How can a small helical protein cover exposed hydrophobic side chains while also accommodating the lysines and arginines around them? That is the challenge posed by this site on the HU family DNA-binding protein of Neptunomonas phycophila.

Target sequence: MAKTKKELIDEVSSDTGLPKKDVNIAVNHFLELIKESICDGSSVLLTGFGSFHVRTRRSRIGYNPKTREPIQIGAKLVPVFRSSTSLKEQVEAG

Starting 65-residue minibinder: MSEKATQVAMLLSRAMMKLGAKSASDLEMQMELFLLAVFYEDLGYTKEEYEIEAKEIEKEHAAAQ

In silico complex, binder last:
């Protein structure tokens, strides 16, 4: 499971010294703006970091791994992130 | 304001490193899983559909490696 929004807020608060309440407001607003753009089919570019996009996954039959039951999944938007070259270099340099 | 852009990139990079990314490919997968977890209801997924989609994202990144 990926890290949660709460974990991100806690880490940003720790790194910046800003109160968690202030970070929560800023992070929620940032995420809302990202959501609005990608749900409209737009992309969001943060130069030096990466870009947020959406793609459409066509309708399909999916299988719940716990129950193994087939379910019909209608067409959905799927979030996509593409990292910048500078971010890739930072991650790999450790 | 190039310094501001650099500061934002550094902050987001550190946050993503703390999300457990071990490589650039893992970073992309982790960000996509994070966004899905936050937005899936607004994207029209039920909980079950979300869980299936999360597995699909993991498979796609594993296959790309």
């Amino acid at each position: 499971m990926a890290k949660t929004k709460k974990e991100l807020i806690d880490e940003v608060s720790s790194d910046t010294g800003l109160p968690k309440k202030d970070v929560n407001i800023a992070v929620n607003h940032f995420l809302e703006l990202i959501k609005e753009s990608i749900c409209d089919g737009s992309s969001v570019l943060l130069t030096g970091f990466g870009s947020f996009h959406v793609r459409t996954r066509r309708s399909r039959i999916g299988y719940n791994p716990k129950t193994r039951e087939p379910i019909q999944i209608g067409a959905k938007l799927v979030p996509v992130f593409r990292s910048s070259t500078s971010l890739k270099e930072q991650v790999e340099a450790g | 304001m190039s310094e501001k852009a650099t500061q934002v990139a550094m902050l987001l990079s550190r946050a993503m490193m703390k999300l457990g990314a071990k490589s650039a490919s893992d970073l992309e997968m982790q960000m996509e899983l994070f966004l899905l977890a936050v937005f899936y209801e607004d994207l029209g997924y039920t909980k079950e559909e979300y869980e299936i989609e999360a597995k699909e994202i993991e498979k796609e990144h594993a296959a790309a490696q």

All structures and outcomes here are computed, and none is measured. Each mutant is made from, and compared with, the best design so far, called the reference. Mutated residues belong to the binder, and the partners they touch belong to the target.

Problem. Glu60, in helix 3, forms salt bridges with target Arg55 and Arg57. Does E60R make this a weaker binder?

Solution. No, a stronger one is predicted, and it becomes the reference. The arginine loses both bridges and sits near the positive Arg55, so local contacts do not explain the gain. Elsewhere, binder Gln30 gains a hydrogen bond to the backbone of target Lys3.

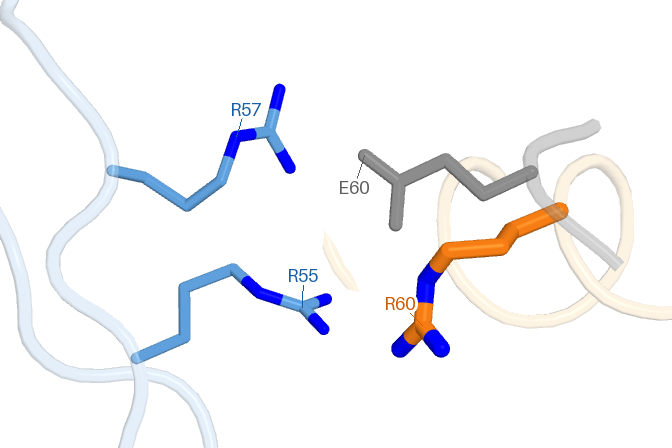
E60R beside Arg55 and Arg57, with the old side chain gray, the new one orange and target residues blue. Throughout, dashed lines are the polar contacts of just the one model drawn; only those that persist from model to model count as bonds in the text.

Problem. Ala5, in helix 1, grazes target Phe30, Leu33 and Leu46. Describe the change in predicted affinity resulting from A5G.

Solution. Predicted affinity falls sharply. Glycine keeps no stable contact, and binder Val8 and Met10 lose packing. Its flexibility may destabilize the helix.

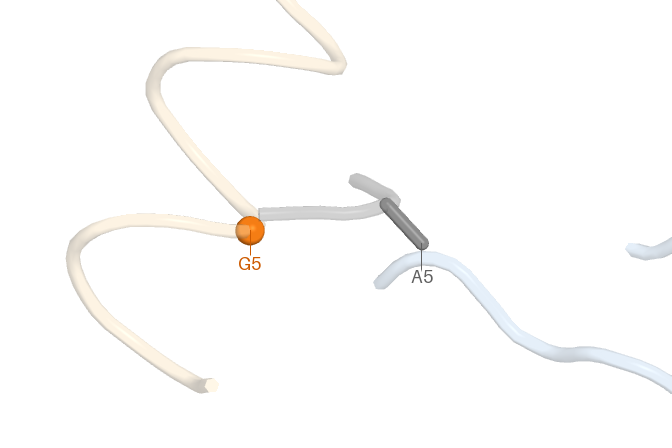
A5G, with the old binder overlaid on the new pose and no target residue near enough to draw.

Problem. Loop residue Ser23 brushes target Val91. Is S23H expected to keep, gain or lose binding?

Solution. It is likely to lose a great deal. Histidine touches Val91 just as lightly, leaving the loss without a clear local explanation.

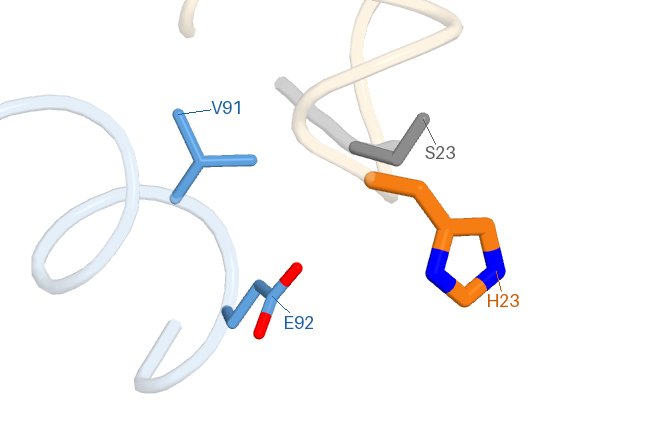
S23H near target Val91 and Glu92.

Problem. In helix 2, Met31 lies against target Phe49, Phe52 and Phe81, Glu32 touches Val80 and hydrogen-bonds to the Phe81 backbone, and Leu33 meets Ala2. Binder Arg60 is near target Arg55. Is M31F+E32T+L33Y+R60E worth synthesizing for tighter binding?

Solution. Yes, predicted binding improves, making this the reference. Phe31 meets the same three phenylalanines, Thr32 bonds to the Pro79 backbone, Tyr33 keeps Ala2, and the restored Glu60 pairs with Arg57. An aromatic ring plausibly suits the phenylalanine cluster, but no mutation can be credited alone.

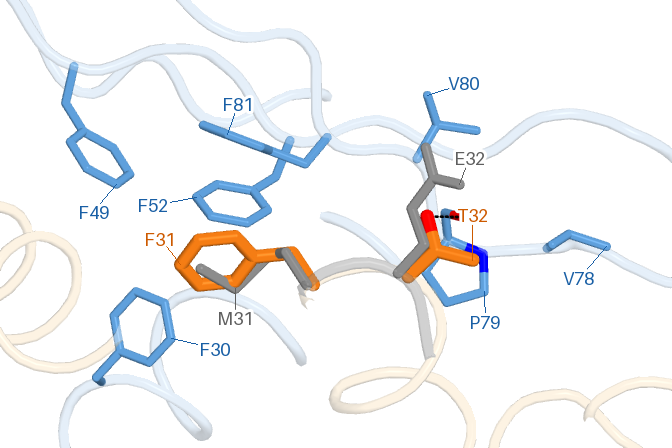
M31F+E32T among target Phe49, Phe52, Pro79 and Phe81.

Problem. Ser13 touches target Phe49, Glu28 hydrogen-bonds to Ser83, Leu43 rests on Leu77 and Pro79, and Glu53 pairs with Arg57 and Arg60. Would S13V+E28Q+L43G+E53W beat the reference?

Solution. No, it is predicted to fall far short. Val13 keeps Phe49, but Gln28 loses the hydrogen bonds, Gly43 loses contact, and Trp53 trades salt bridges for packing. Any of these losses could contribute.

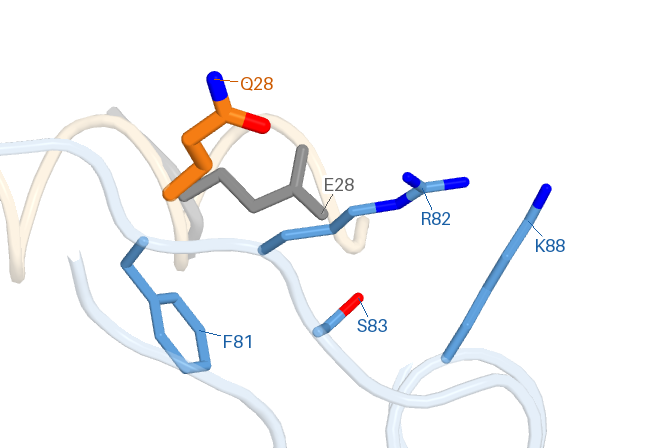
E28Q beside target Phe81, Arg82 and Ser83.

Problem. Leu19 touches target Lys3 and Glu11, Tyr33 meets Ala2, and Phe34 nestles against Lys5, Leu8 and Leu31. What happens to affinity with L19D+Y33F+F34D?

Solution. Computed affinity drops steeply. Asp19 retains only Lys3, while Phe33 and Asp34 make no lasting contact. Placing a carboxylate beside leucines is probably costly, although that mutation is not isolated.

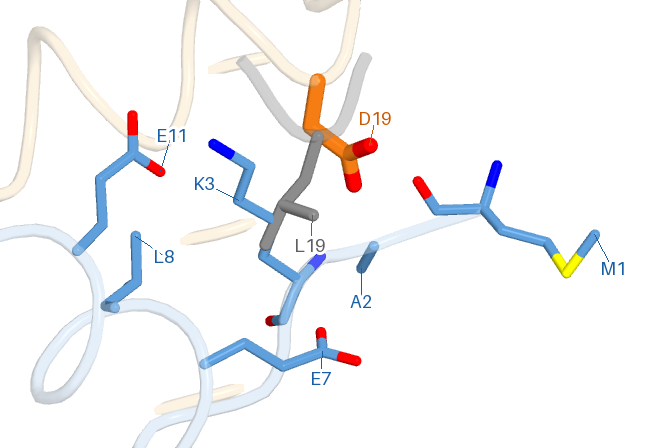
L19D near target Lys3, Glu7 and Glu11.

Problem. Ser13 meets target Phe49, Phe34 covers Lys5, Leu8 and Leu31, and Lys55 has no regular partner. Does S13A+F34L+K55E weaken binding?

Solution. No, modelled binding strengthens, and this becomes the reference. Ala13 and Leu34 keep their predecessors' partners, and Glu55 reaches Pro65. Leucine preserves hydrophobic cover and glutamate may suit the basic target, but their contributions cannot be separated.

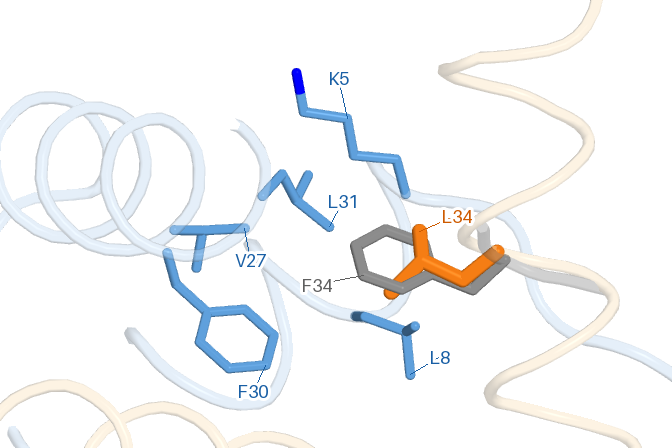
F34L against target Lys5, Leu8 and Leu31.

Problem. Met1 touches target Leu33. In helix 3, Glu49 pairs with Lys76, Glu51 grazes Pro65, and Glu56 pairs with Arg57 and Arg60. Describe the predicted effect of M1F+E49G+E51V+E56V.

Solution. Predicted affinity falls greatly. Phe1 adds a contact with His29, but those salt bridges vanish. Lost charge pairing and a glycine within the helix are both plausible causes.

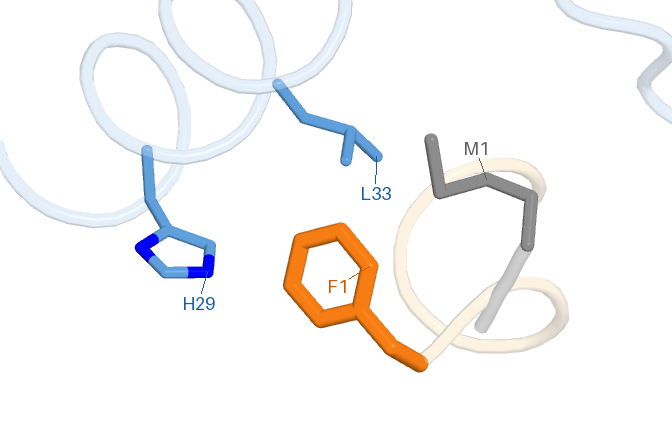
M1F near target His29 and Leu33, with the old binder overlaid on the new pose.

Problem. Leu19, in helix 1, lies against target Lys3 and Glu11. Should L19A keep, gain or lose binding?

Solution. It is expected to keep it, and the reference stands. Alanine holds Lys3 but loses Glu11, suggesting that leucine's extra reach adds little.

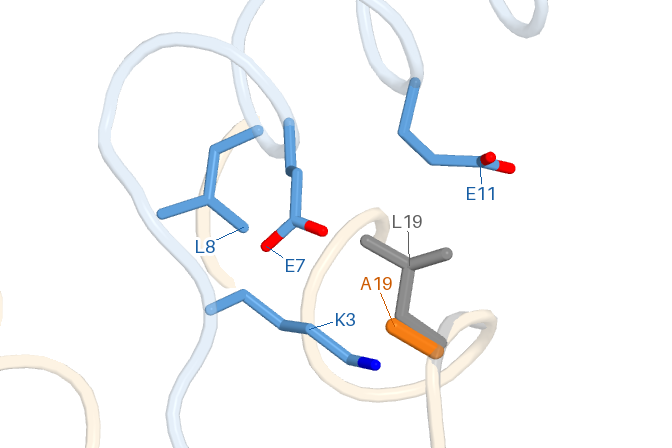
L19A beside target Lys3 and Glu11.

Problem. Loop residue Tyr45 leans on target Lys76 and hydrogen-bonds to the Leu77 backbone. Is Y45K worth making for tighter binding?

Solution. No, it is predicted to bind far worse. Lysine loses both interactions, probably because a flexible cation beside Lys76 cannot replace the ring and its hydroxyl.

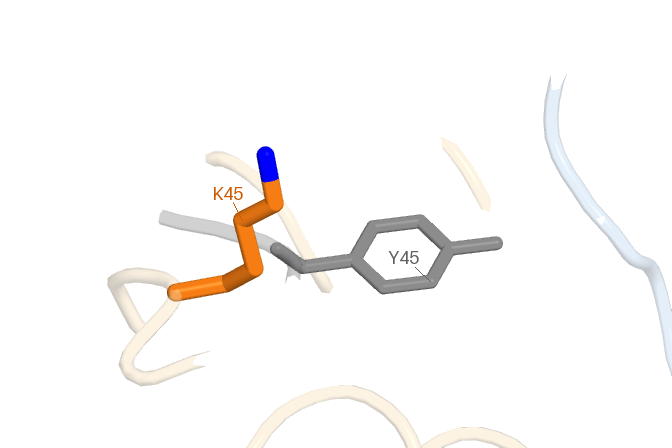
Y45K, with the old binder overlaid on the new pose and no target residue within drawing range.

Problem. Ser23 brushes target Val91, Phe31 sits among Phe49, Phe52 and Phe81, and Tyr33 touches Ala2. If built, would S23V+F31I+Y33V outdo the reference?

Solution. Probably not, as predicted binding is weaker. All three keep their partners, so the cause is unclear. Beta-branched side chains may fit less snugly or favor helix 2 less.

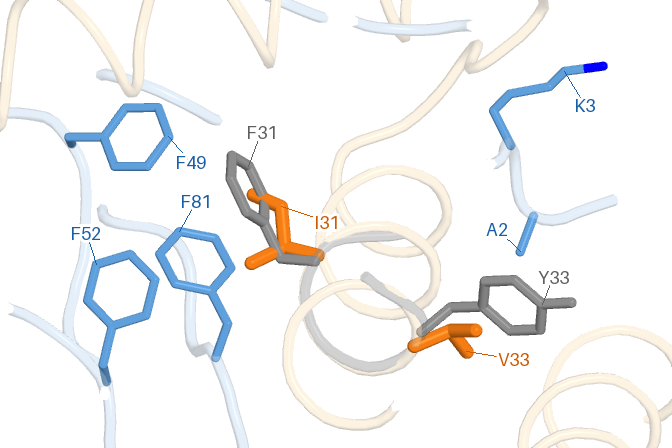
F31I+Y33V with target Ala2, Phe49, Phe52 and Phe81.

Problem. Gln30, in helix 2, touches target Ala2 and hydrogen-bonds to the backbones of Met1 and Lys3. What happens to affinity with Q30R?

Solution. Predicted affinity holds steady, so the reference stays. Arginine keeps only the Met1 bond, suggesting that the other contacts are dispensable.

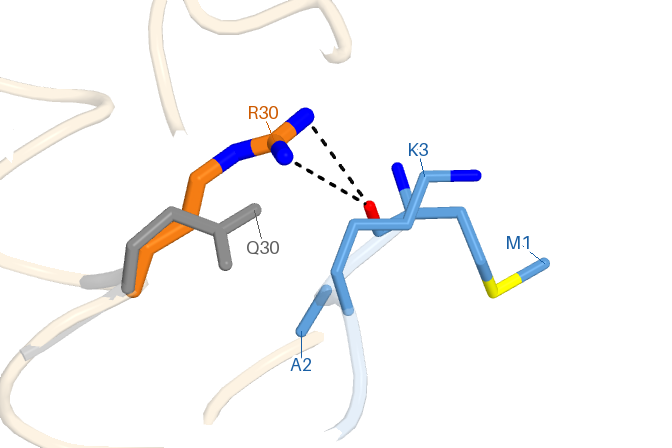
Q30R beside target Met1, Ala2 and Lys3.

Problem. Glu51, in helix 3, only skims target Pro65. Does E51W make a weaker binder?

Solution. No, computed binding is about the same, and the reference is retained. Tryptophan settles against Pro65 and Lys66, perhaps too exposed there for the added contact to matter.

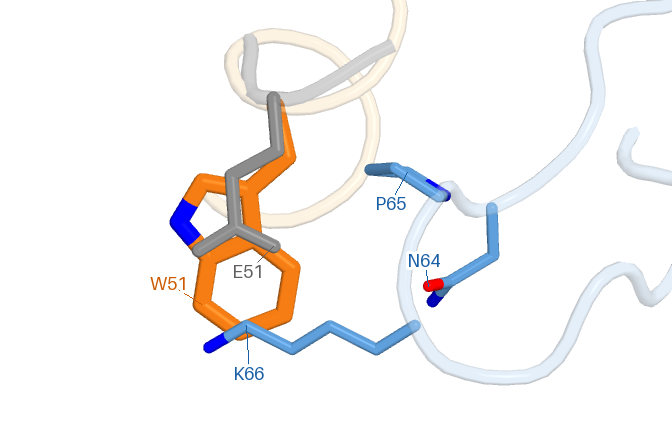
E51W against target Pro65 and Lys66.

Problem. Leu19 touches target Lys3 and Glu11, the backbone of loop residue Gly44 bonds to Lys76, and Glu48 hydrogen-bonds to Asn64. Describe how L19D+G44N+E48R changes predicted affinity.

Solution. Predicted affinity falls sharply. Asp19 loses Glu11, Asn44 loses Lys76, and Arg48 touches Asn64 and Ile71 without the hydrogen bond. The missing bonds may matter, as may repulsion between Asp19 and target Glu11.

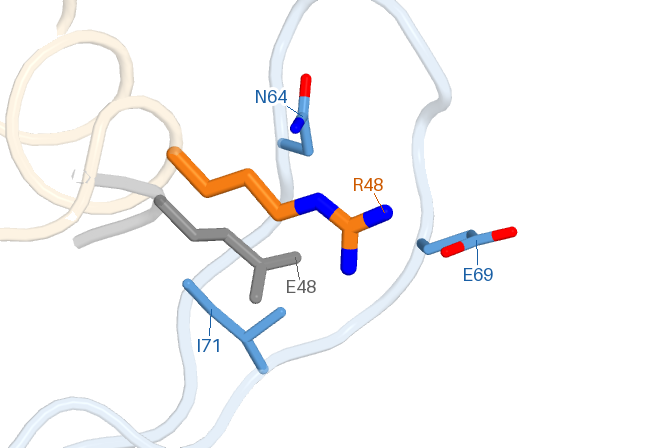
E48R near target Asn64, Glu69 and Ile71.

Problem. Tyr45 engages target Lys76 and Leu77, while Glu51 grazes Pro65 and Glu55 rests against it. Is Y45R+E51K+E55R expected to keep, gain or lose binding?

Solution. A large loss is expected. Arg45 sits near the like-charged Lys76, and the other two leave Pro65. Given Y45K, replacing the tyrosine with a cation could be enough to explain it.

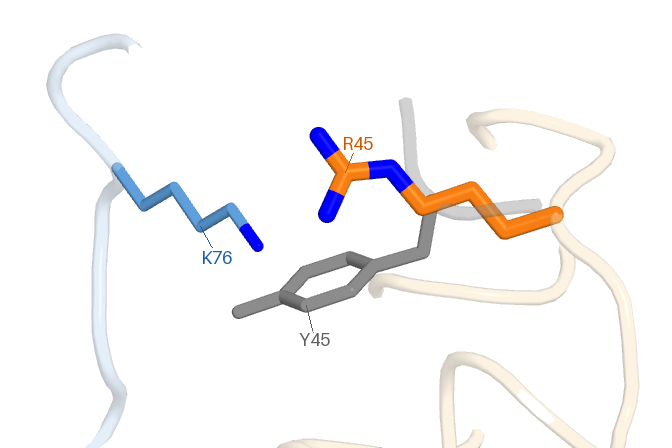
Y45R near target Lys76, with the old binder overlaid on the new pose.

Problem. Leu11 touches target Val12 and Thr16, Glu28 hydrogen-bonds to Ser83, and Glu56 bridges Arg57 and Arg60. Is L11E+E28K+E56D worth synthesizing for tighter binding?

Solution. Probably not, since predicted binding looks unchanged, and the reference stands. Binder Glu11 keeps both partners, Lys28 loses the hydrogen bonds, and Asp56 retains only Arg60. Those losses may be minor, or offset by new contacts with target Glu92.

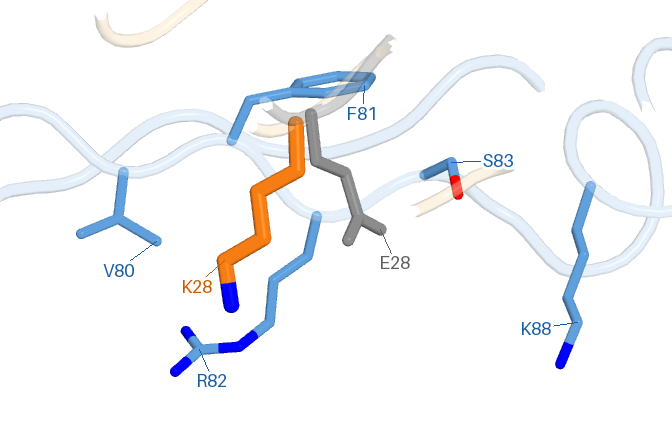
E28K near target Val80, Phe81 and Ser83.

The best design carries S13A+M31F+E32T+L33Y+F34L+K55E. It is predicted to bind far better than the start, with a confidently modelled interface.

Final sequence: MSEKATQVAMLLARAMMKLGAKSASDLEMQFTYLLLAVFYEDLGYTKEEYEIEAEEIEKEHAAAQ

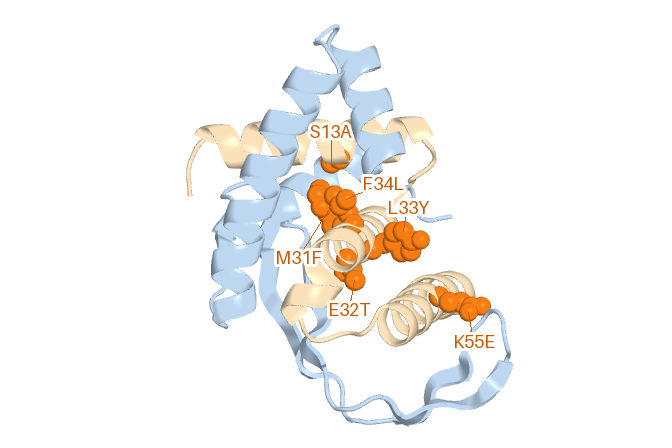
The final complex, with the target pale blue, the binder pale orange and side chains differing from the start as orange spheres.

The predictions favor a hydrophobic center on helix 2, with binder Phe31 among target Phe49, Phe52 and Phe81, and binder Leu34 against target Leu8 and Leu31. They also favor acidic residues at binder positions 49, 53 and 56, facing target Lys76, Arg57 and Arg60. Both preferences are inferred from combined mutations.

Single mutations support keeping binder Ala5, Ser23 and Tyr45, whereas positions 19, 30 and 51 tolerate alanine, arginine and tryptophan, respectively. The predictions disfavor a cation at binder position 45 and, less directly, aspartate at 19 or 34. New glycines in the helices are also best avoided, since every mutant containing one is predicted to bind far worse.